Antibody variants against a Rhizobiaceae thermonuclease family protein

The surface this antibody Fv covers on its target, a thermonuclease family protein from Rhizobiaceae, is a helix bearing alanines and arginines, the proline-containing loop before it, and nearby loop residues from later in the chain. All structures here are models, and the effects on binding are computed from them, not measured.

Target: MGLNQQSRTPAISGPFRKCGSVRHTCVVDGDTFWLDGVKIRIADIDTPEVSEPRCASEARLGARATDRLVSLLNGGAFDLEPLPDRDEDRYGRKLRIVVRNGRSIGDILVSEGLARTWSGRREPWC

Starting antibody: VH: EVQLVQSGAEVKKPGESLKISCKGSGYTFTISAVGWVRQMPGKGLEWMGLIWYYDLRTEYSPSFQGQVTISADKSITTAYLQWSSLKASDTAMYYCARREFLKTEDRLSWGQGTLVTVSS VL: DIVMTQTPLSSPVTLGQPASISCRSSQSLVQLDGSNLLSWLQQRPGQPPRLLIYEASNRASGVPDRFSGSGAGTDFTLKISRVEAEDVGVYYCMQDHQSPYTFGGGTKVEIK

Numbering is sequential along each chain. H: and L: mark the antibody's heavy and light chains, and target residues have no prefix.

The first variant is H:Lys103→Ala/L:Gln31→Ile. The CDR-H3 lysine has no lasting contact, while the CDR-L1 glutamine hydrogen-bonds to Ser57 and Arg60 and touches Leu61. Predicted binding is stronger, and both edits are kept. H:Ala103 settles against Ala63, Arg64 and Asp67, with a backbone hydrogen bond to Arg64, and L:Ile31 rests on Leu61. Closer packing may outweigh the polar bonds that CDR-L1 gives up.

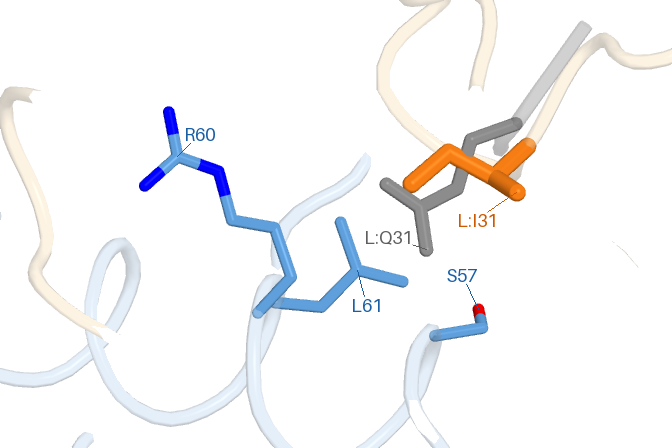
L:Gln31→Ile is shown with the old side chain gray, the new one orange, and target Ser57, Arg60 and Leu61 blue. In every panel, a dashed line is a polar contact in that particular model; the text follows the consensus of the predictions, so the two can differ.

H:Phe101→Trp/H:Leu102→Trp changes two CDR-H3 neighbours: the phenylalanine covers Ala56, Ala59 and Arg60, and the leucine grazes Ala63. This is expected to be a far weaker binder than the best design so far. No reliable pose emerges; two indoles may be too bulky against the helix.

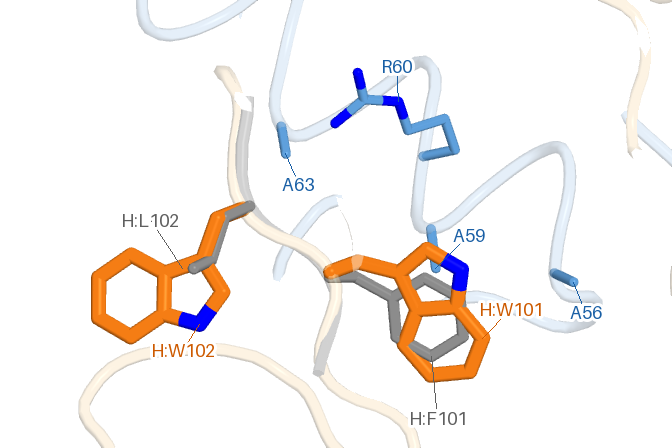
H:Phe101→Trp/H:Leu102→Trp appears with Ala56, Ala59, Arg60 and Ala63.

H:Val34→Ile/H:Thr104→Asp replaces a valine that does not engage the target and a threonine that brushes Asp67. Predicted binding is about the same, and neither edit is kept. Neither new side chain holds a contact, and the packing gained and lost elsewhere seems to cancel.

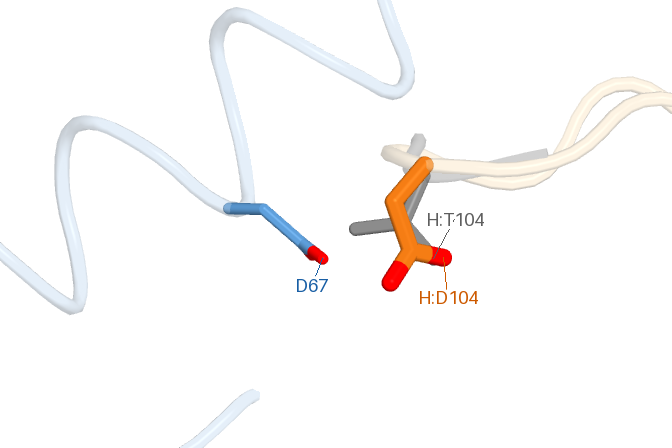
H:Thr104→Asp is drawn with Asp67.

In H:Arg57→Asn/L:Leu37→Pro, the original CDR-H2 arginine lies along Arg54 and hydrogen-bonds to its backbone, and the CDR-L1 leucine touches Ser57. Predicted binding is much weaker. The antibody cannot be placed with confidence, but asparagine may fall short of that backbone, and proline could distort CDR-L1.

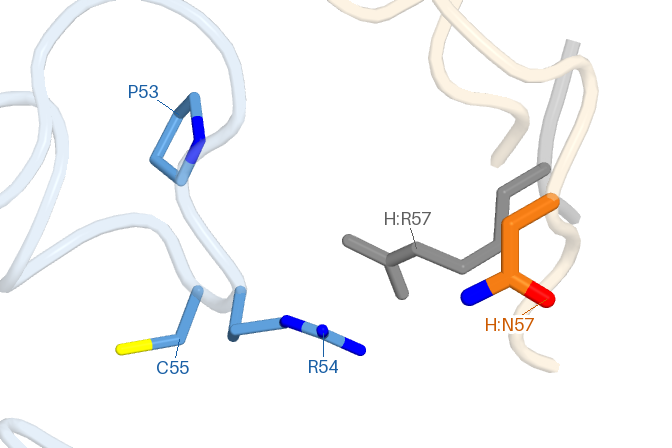
H:Arg57→Asn is shown with Pro53, Arg54 and Cys55.

H:Tyr54→Gly/L:Tyr54→Asn removes two tyrosines. The one in CDR-H2 leans on Glu52 and Pro53 and hydrogen-bonds to the Pro53 backbone; the one in the light framework has no regular target partner. Predicted binding is stronger, so this becomes the best design so far. H:Gly54 only skims Ser51 and L:Asn54 stays unengaged, but H:Ile31 moves from Ser51 to Val50 and H:Asp55 meets Glu52. Removing the heavy-chain ring may let its neighbours settle, though the contacts do not clearly explain the gain.

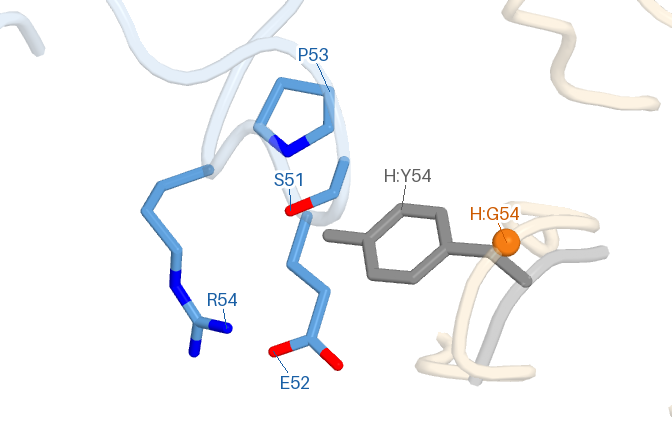
H:Tyr54→Gly appears with Ser51, Glu52, Pro53 and Arg54.

H:Asp55→Asn/L:Asp33→Gln neutralizes two carboxylates. H:Asp55, in CDR-H2, pairs with Arg54 while sitting against the like-charged Glu52. L:Asp33, in CDR-L1, forms a salt bridge with Arg64 and fits against Leu61, Gly113 and Leu114. The variant is expected to be a much weaker binder. Its pose is uncertain, but the loss of both salt bridges is a plausible cause.

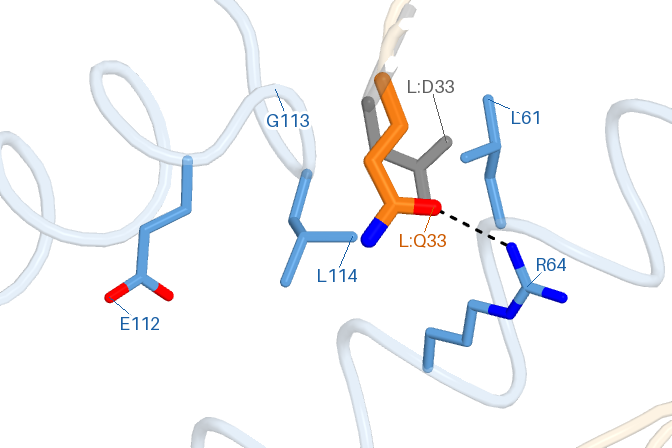
L:Asp33→Gln is drawn with Leu61, Arg64, Gly113 and Leu114.

H:Arg57→Ser/L:Leu32→Ala shortens the arginine, now bonded to the backbones of Pro53 and Arg54, and a CDR-L1 leucine lying on Gly113 and Trp125. Predicted binding is weaker. Serine loses hold of the loop, and alanine only brushes Leu61, Gly113 and Trp125, suggesting that reach matters at one or both sites.

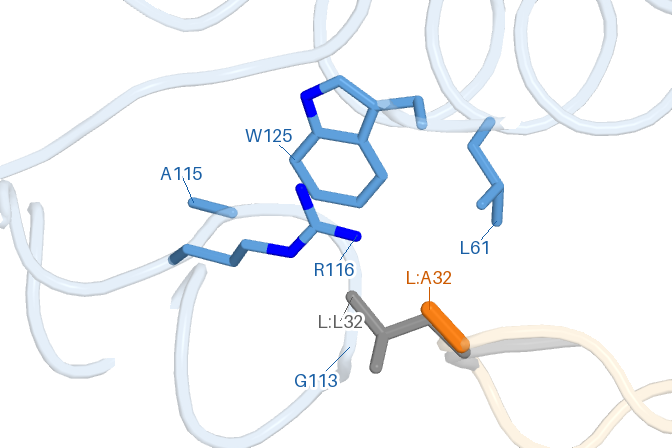
L:Leu32→Ala is shown with Leu61, Gly113 and Trp125.

L:Asp33→Asn/L:Leu37→Phe alters the partner of Arg64 and the leucine on Ser57. A far weaker binder is expected, and the model offers no dependable pose. Asparagine keeps the shape of aspartate without its charge, which may be the cost, although the phenyl ring could also crowd the helix.

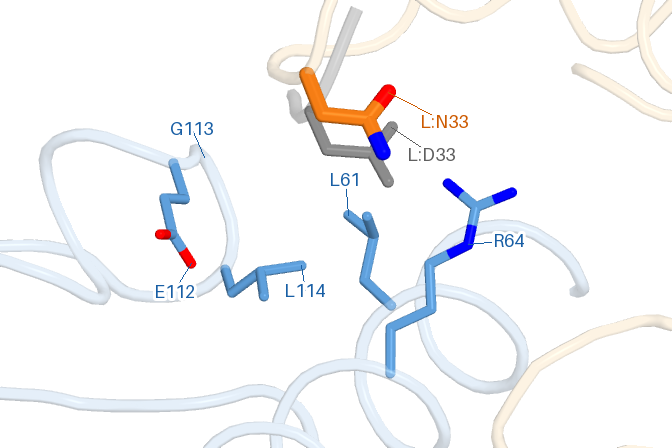
L:Asp33→Asn is laid onto the earlier design's pose, with Leu61, Arg64, Gly113 and Leu114.

In H:Trp52→Tyr/H:Asp106→Asn, the outgoing CDR-H2 tryptophan spans Pro53, Cys55 and Ala59, and the CDR-H3 aspartate forms a salt bridge with Arg60. Predicted binding is far weaker. The antibody shifts, leaving tyrosine just grazing Pro53 and Cys55 and asparagine hardly meeting Arg60, while other residues lose contacts with Pro53, Arg54 and Gly113. The broad indole may be needed where loop meets helix.

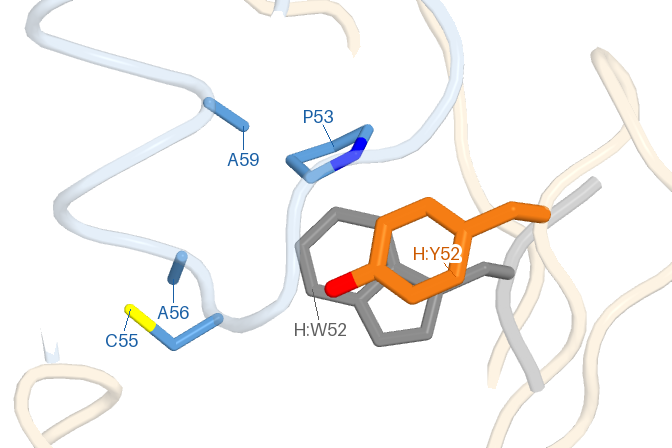
H:Trp52→Tyr appears with Pro53, Cys55, Ala56 and Ala59.

H:Ile31→Asp/H:Asp55→Asn changes the CDR-H1 isoleucine on Val50 and Pro53, along with the aspartate beside Glu52 and Arg54. This is expected to be a weaker binder. H:Asp31 scarcely reaches Val50, and H:Asn55 stays on Glu52 without the Arg54 salt bridge. A carboxylate is probably a poor cover for the nonpolar valine and proline.

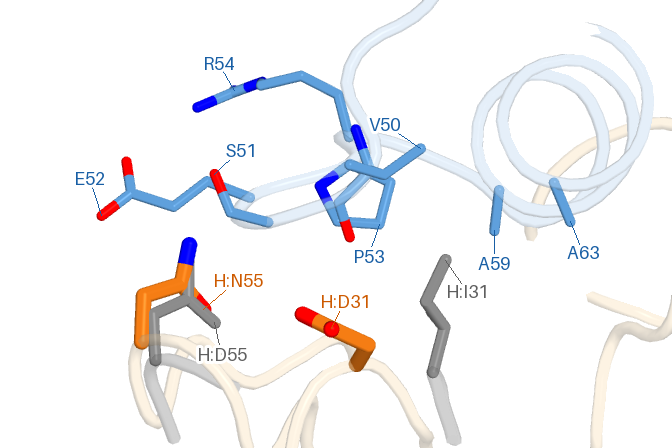
H:Ile31→Asp/H:Asp55→Asn is drawn with Val50, Glu52, Pro53 and Arg54.

L:Ile31→Ala/L:Asp33→Asn edits two residues touching Leu61, the second also paired with Arg64. Predicted binding is much weaker. There is no trustworthy pose to inspect, but the missing charge is again a suspect, and alanine would cover less of Leu61.

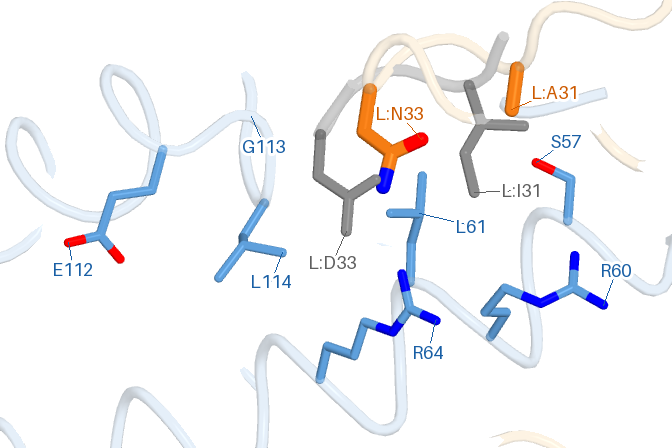
L:Ile31→Ala/L:Asp33→Asn is shown with Ser57, Arg60, Leu61, Arg64 and Gly113.

H:Arg57→Gln/L:Ile31→Tyr swaps the arginine holding the Pro53 and Arg54 backbones and the isoleucine on Leu61. The result is expected to be a far weaker binder, with its placement unresolved. Glutamine may lack the reach of arginine, and tyrosine may be too large beside the helix.

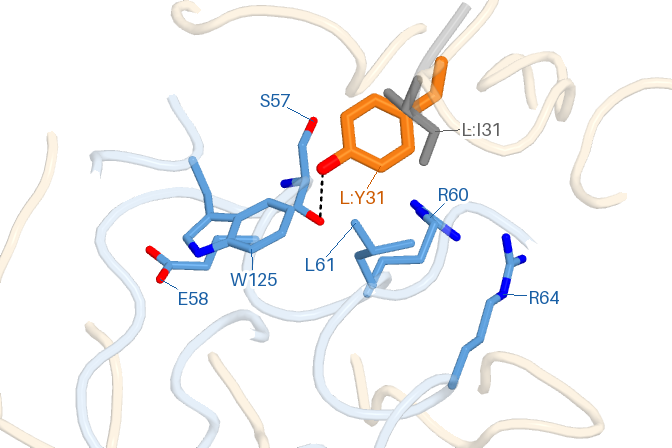
L:Ile31→Tyr appears with Ser57, Arg60, Leu61 and Trp125.

H:Ala103→Thr/H:Asp106→Glu enlarges the alanine against Asp67 and the aspartate paired with Arg60. Predicted binding is weaker. Threonine makes only glancing contact with Asp67, and glutamate leaves Arg60 despite keeping the charge. Fit seems to count for more than charge here.

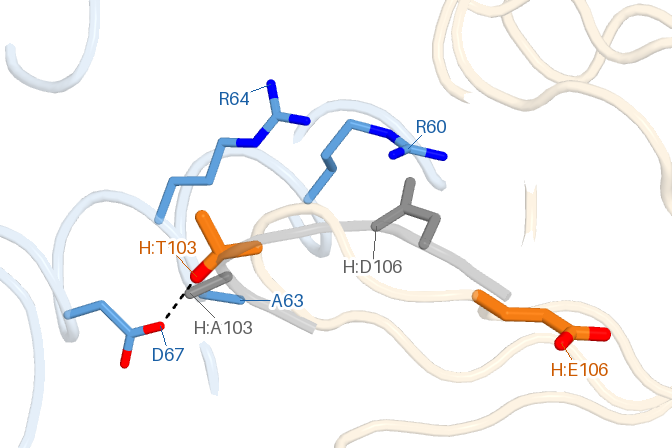
H:Ala103→Thr/H:Asp106→Glu is drawn with Arg60, Ala63, Arg64 and Asp67.

H:Trp52→Met/L:Leu32→Tyr replaces the indole over Pro53, Cys55 and Ala59 and the leucine on Gly113 and Trp125. A much weaker binder is expected. With no convincing pose, we can only suppose that flexible methionine substitutes poorly for a flat ring, or that tyrosine overfills the leucine's place.

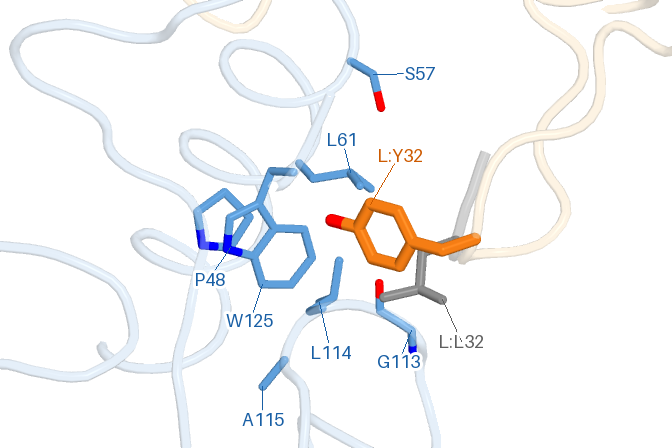
L:Leu32→Tyr is laid onto the earlier design's pose, with Leu61, Gly113 and Trp125.

H:Arg99→Glu/H:Asp106→Tyr changes a CDR-H3 arginine without a persistent target contact and the aspartate bridging to Arg60. Predicted binding is stronger, and both edits are carried forward. H:Tyr106 lies against Arg60, so the salt bridge here appears dispensable, while H:Glu99 makes no contact. Aromatic rings pair well with arginine, and the charge reversal may suit this basic surface, but the two contributions cannot be separated.

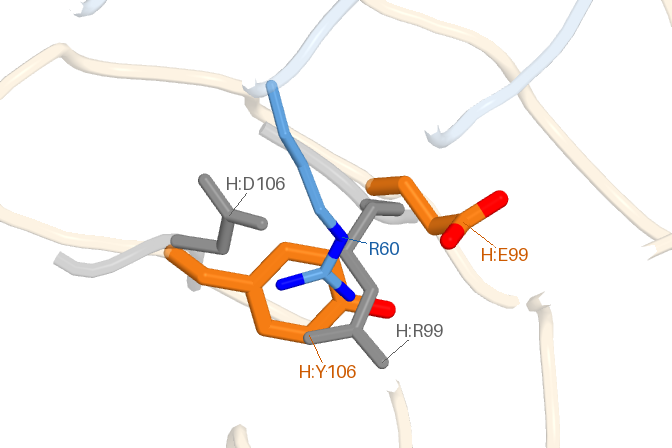
H:Arg99→Glu/H:Asp106→Tyr is shown with Arg60.

H:Trp52→Tyr/H:Phe101→Ala reduces two aromatics that share Ala56 and Ala59; the tryptophan also touches Pro53 and Cys55, and the phenylalanine Arg60. Predicted binding is far weaker than for the best design so far. The model finds no firm pose, probably because so much nonpolar cover is gone.

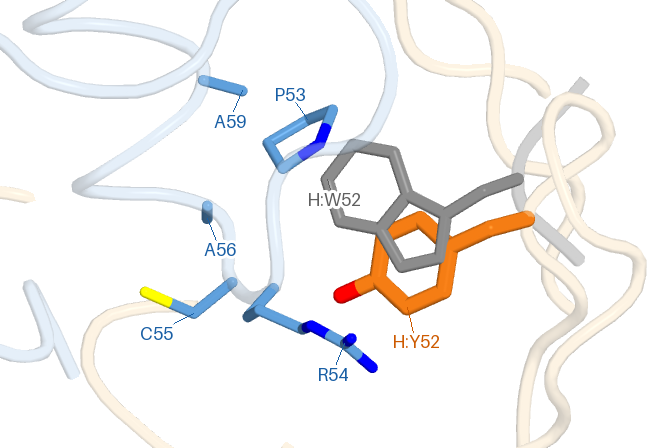
H:Trp52→Tyr is drawn with Pro53, Arg54, Cys55, Ala56 and Ala59.

H:Thr104→His/L:Asp33→Val replaces the threonine grazing Asp67 and the aspartate that touches Leu61 and Gly113 and pairs with Arg64. This is expected to be a weaker binder. The antibody docks differently, with L:Val33 on Val50 and Thr66 and H:His104 brushing Gly75. The Arg64 salt bridge may help fix the earlier orientation.

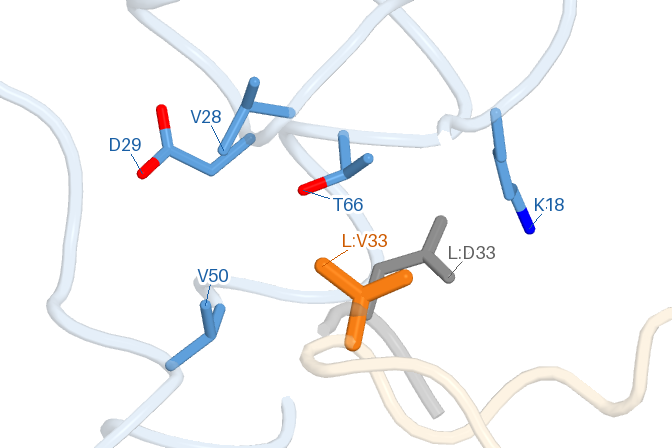
L:Asp33→Val appears with Val50 and Thr66, the old binder laid onto the new pose.

The best design overall carries H:Tyr54→Gly/H:Arg99→Glu/H:Lys103→Ala/H:Asp106→Tyr/L:Gln31→Ile/L:Tyr54→Asn. Its predicted binding is far stronger than that of the starting antibody, and its interface is modelled with confidence.

Final antibody: VH: EVQLVQSGAEVKKPGESLKISCKGSGYTFTISAVGWVRQMPGKGLEWMGLIWYGDLRTEYSPSFQGQVTISADKSITTAYLQWSSLKASDTAMYYCAREEFLATEYRLSWGQGTLVTVSS VL: DIVMTQTPLSSPVTLGQPASISCRSSQSLVILDGSNLLSWLQQRPGQPPRLLINEASNRASGVPDRFSGSGAGTDFTLKISRVEAEDVGVYYCMQDHQSPYTFGGGTKVEIK

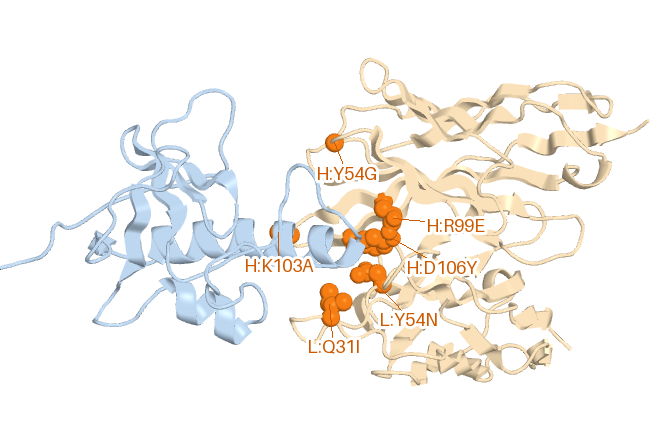
The final complex is shown with the target pale blue, the antibody pale orange, and side chains that differ from the start as orange spheres.

The predictions favor nonpolar cover where the target's loop joins its helix: H:Ile31 on Val50 and Pro53, H:Trp52 across Pro53, Cys55, Ala56 and Ala59, and H:Phe101 over the same alanines. Medium aliphatic side chains continue that cover, with L:Leu37 on Ser57 and Arg60, L:Ile31 on Leu61, and L:Leu32 on Gly113 and Trp125. Around the helix arginines they favor carboxylates and a ring: L:Asp33 pairs with Arg64, L:Asp96 with Arg60 and L:Glu55 with both, while H:Tyr106 rests on Arg60. The long H:Arg57 reaches the loop backbone, whereas H:Gly54 and H:Ala103 stay small.

Because the edits come in pairs, each single-position preference is an inference. With that caution, the predictions favor avoiding a neutral replacement for L:Asp33, shorter side chains at H:Trp52 or H:Arg57, a carboxylate at H:Ile31, and marked changes of size or shape at H:Phe101 or the aliphatic residues of CDR-L1.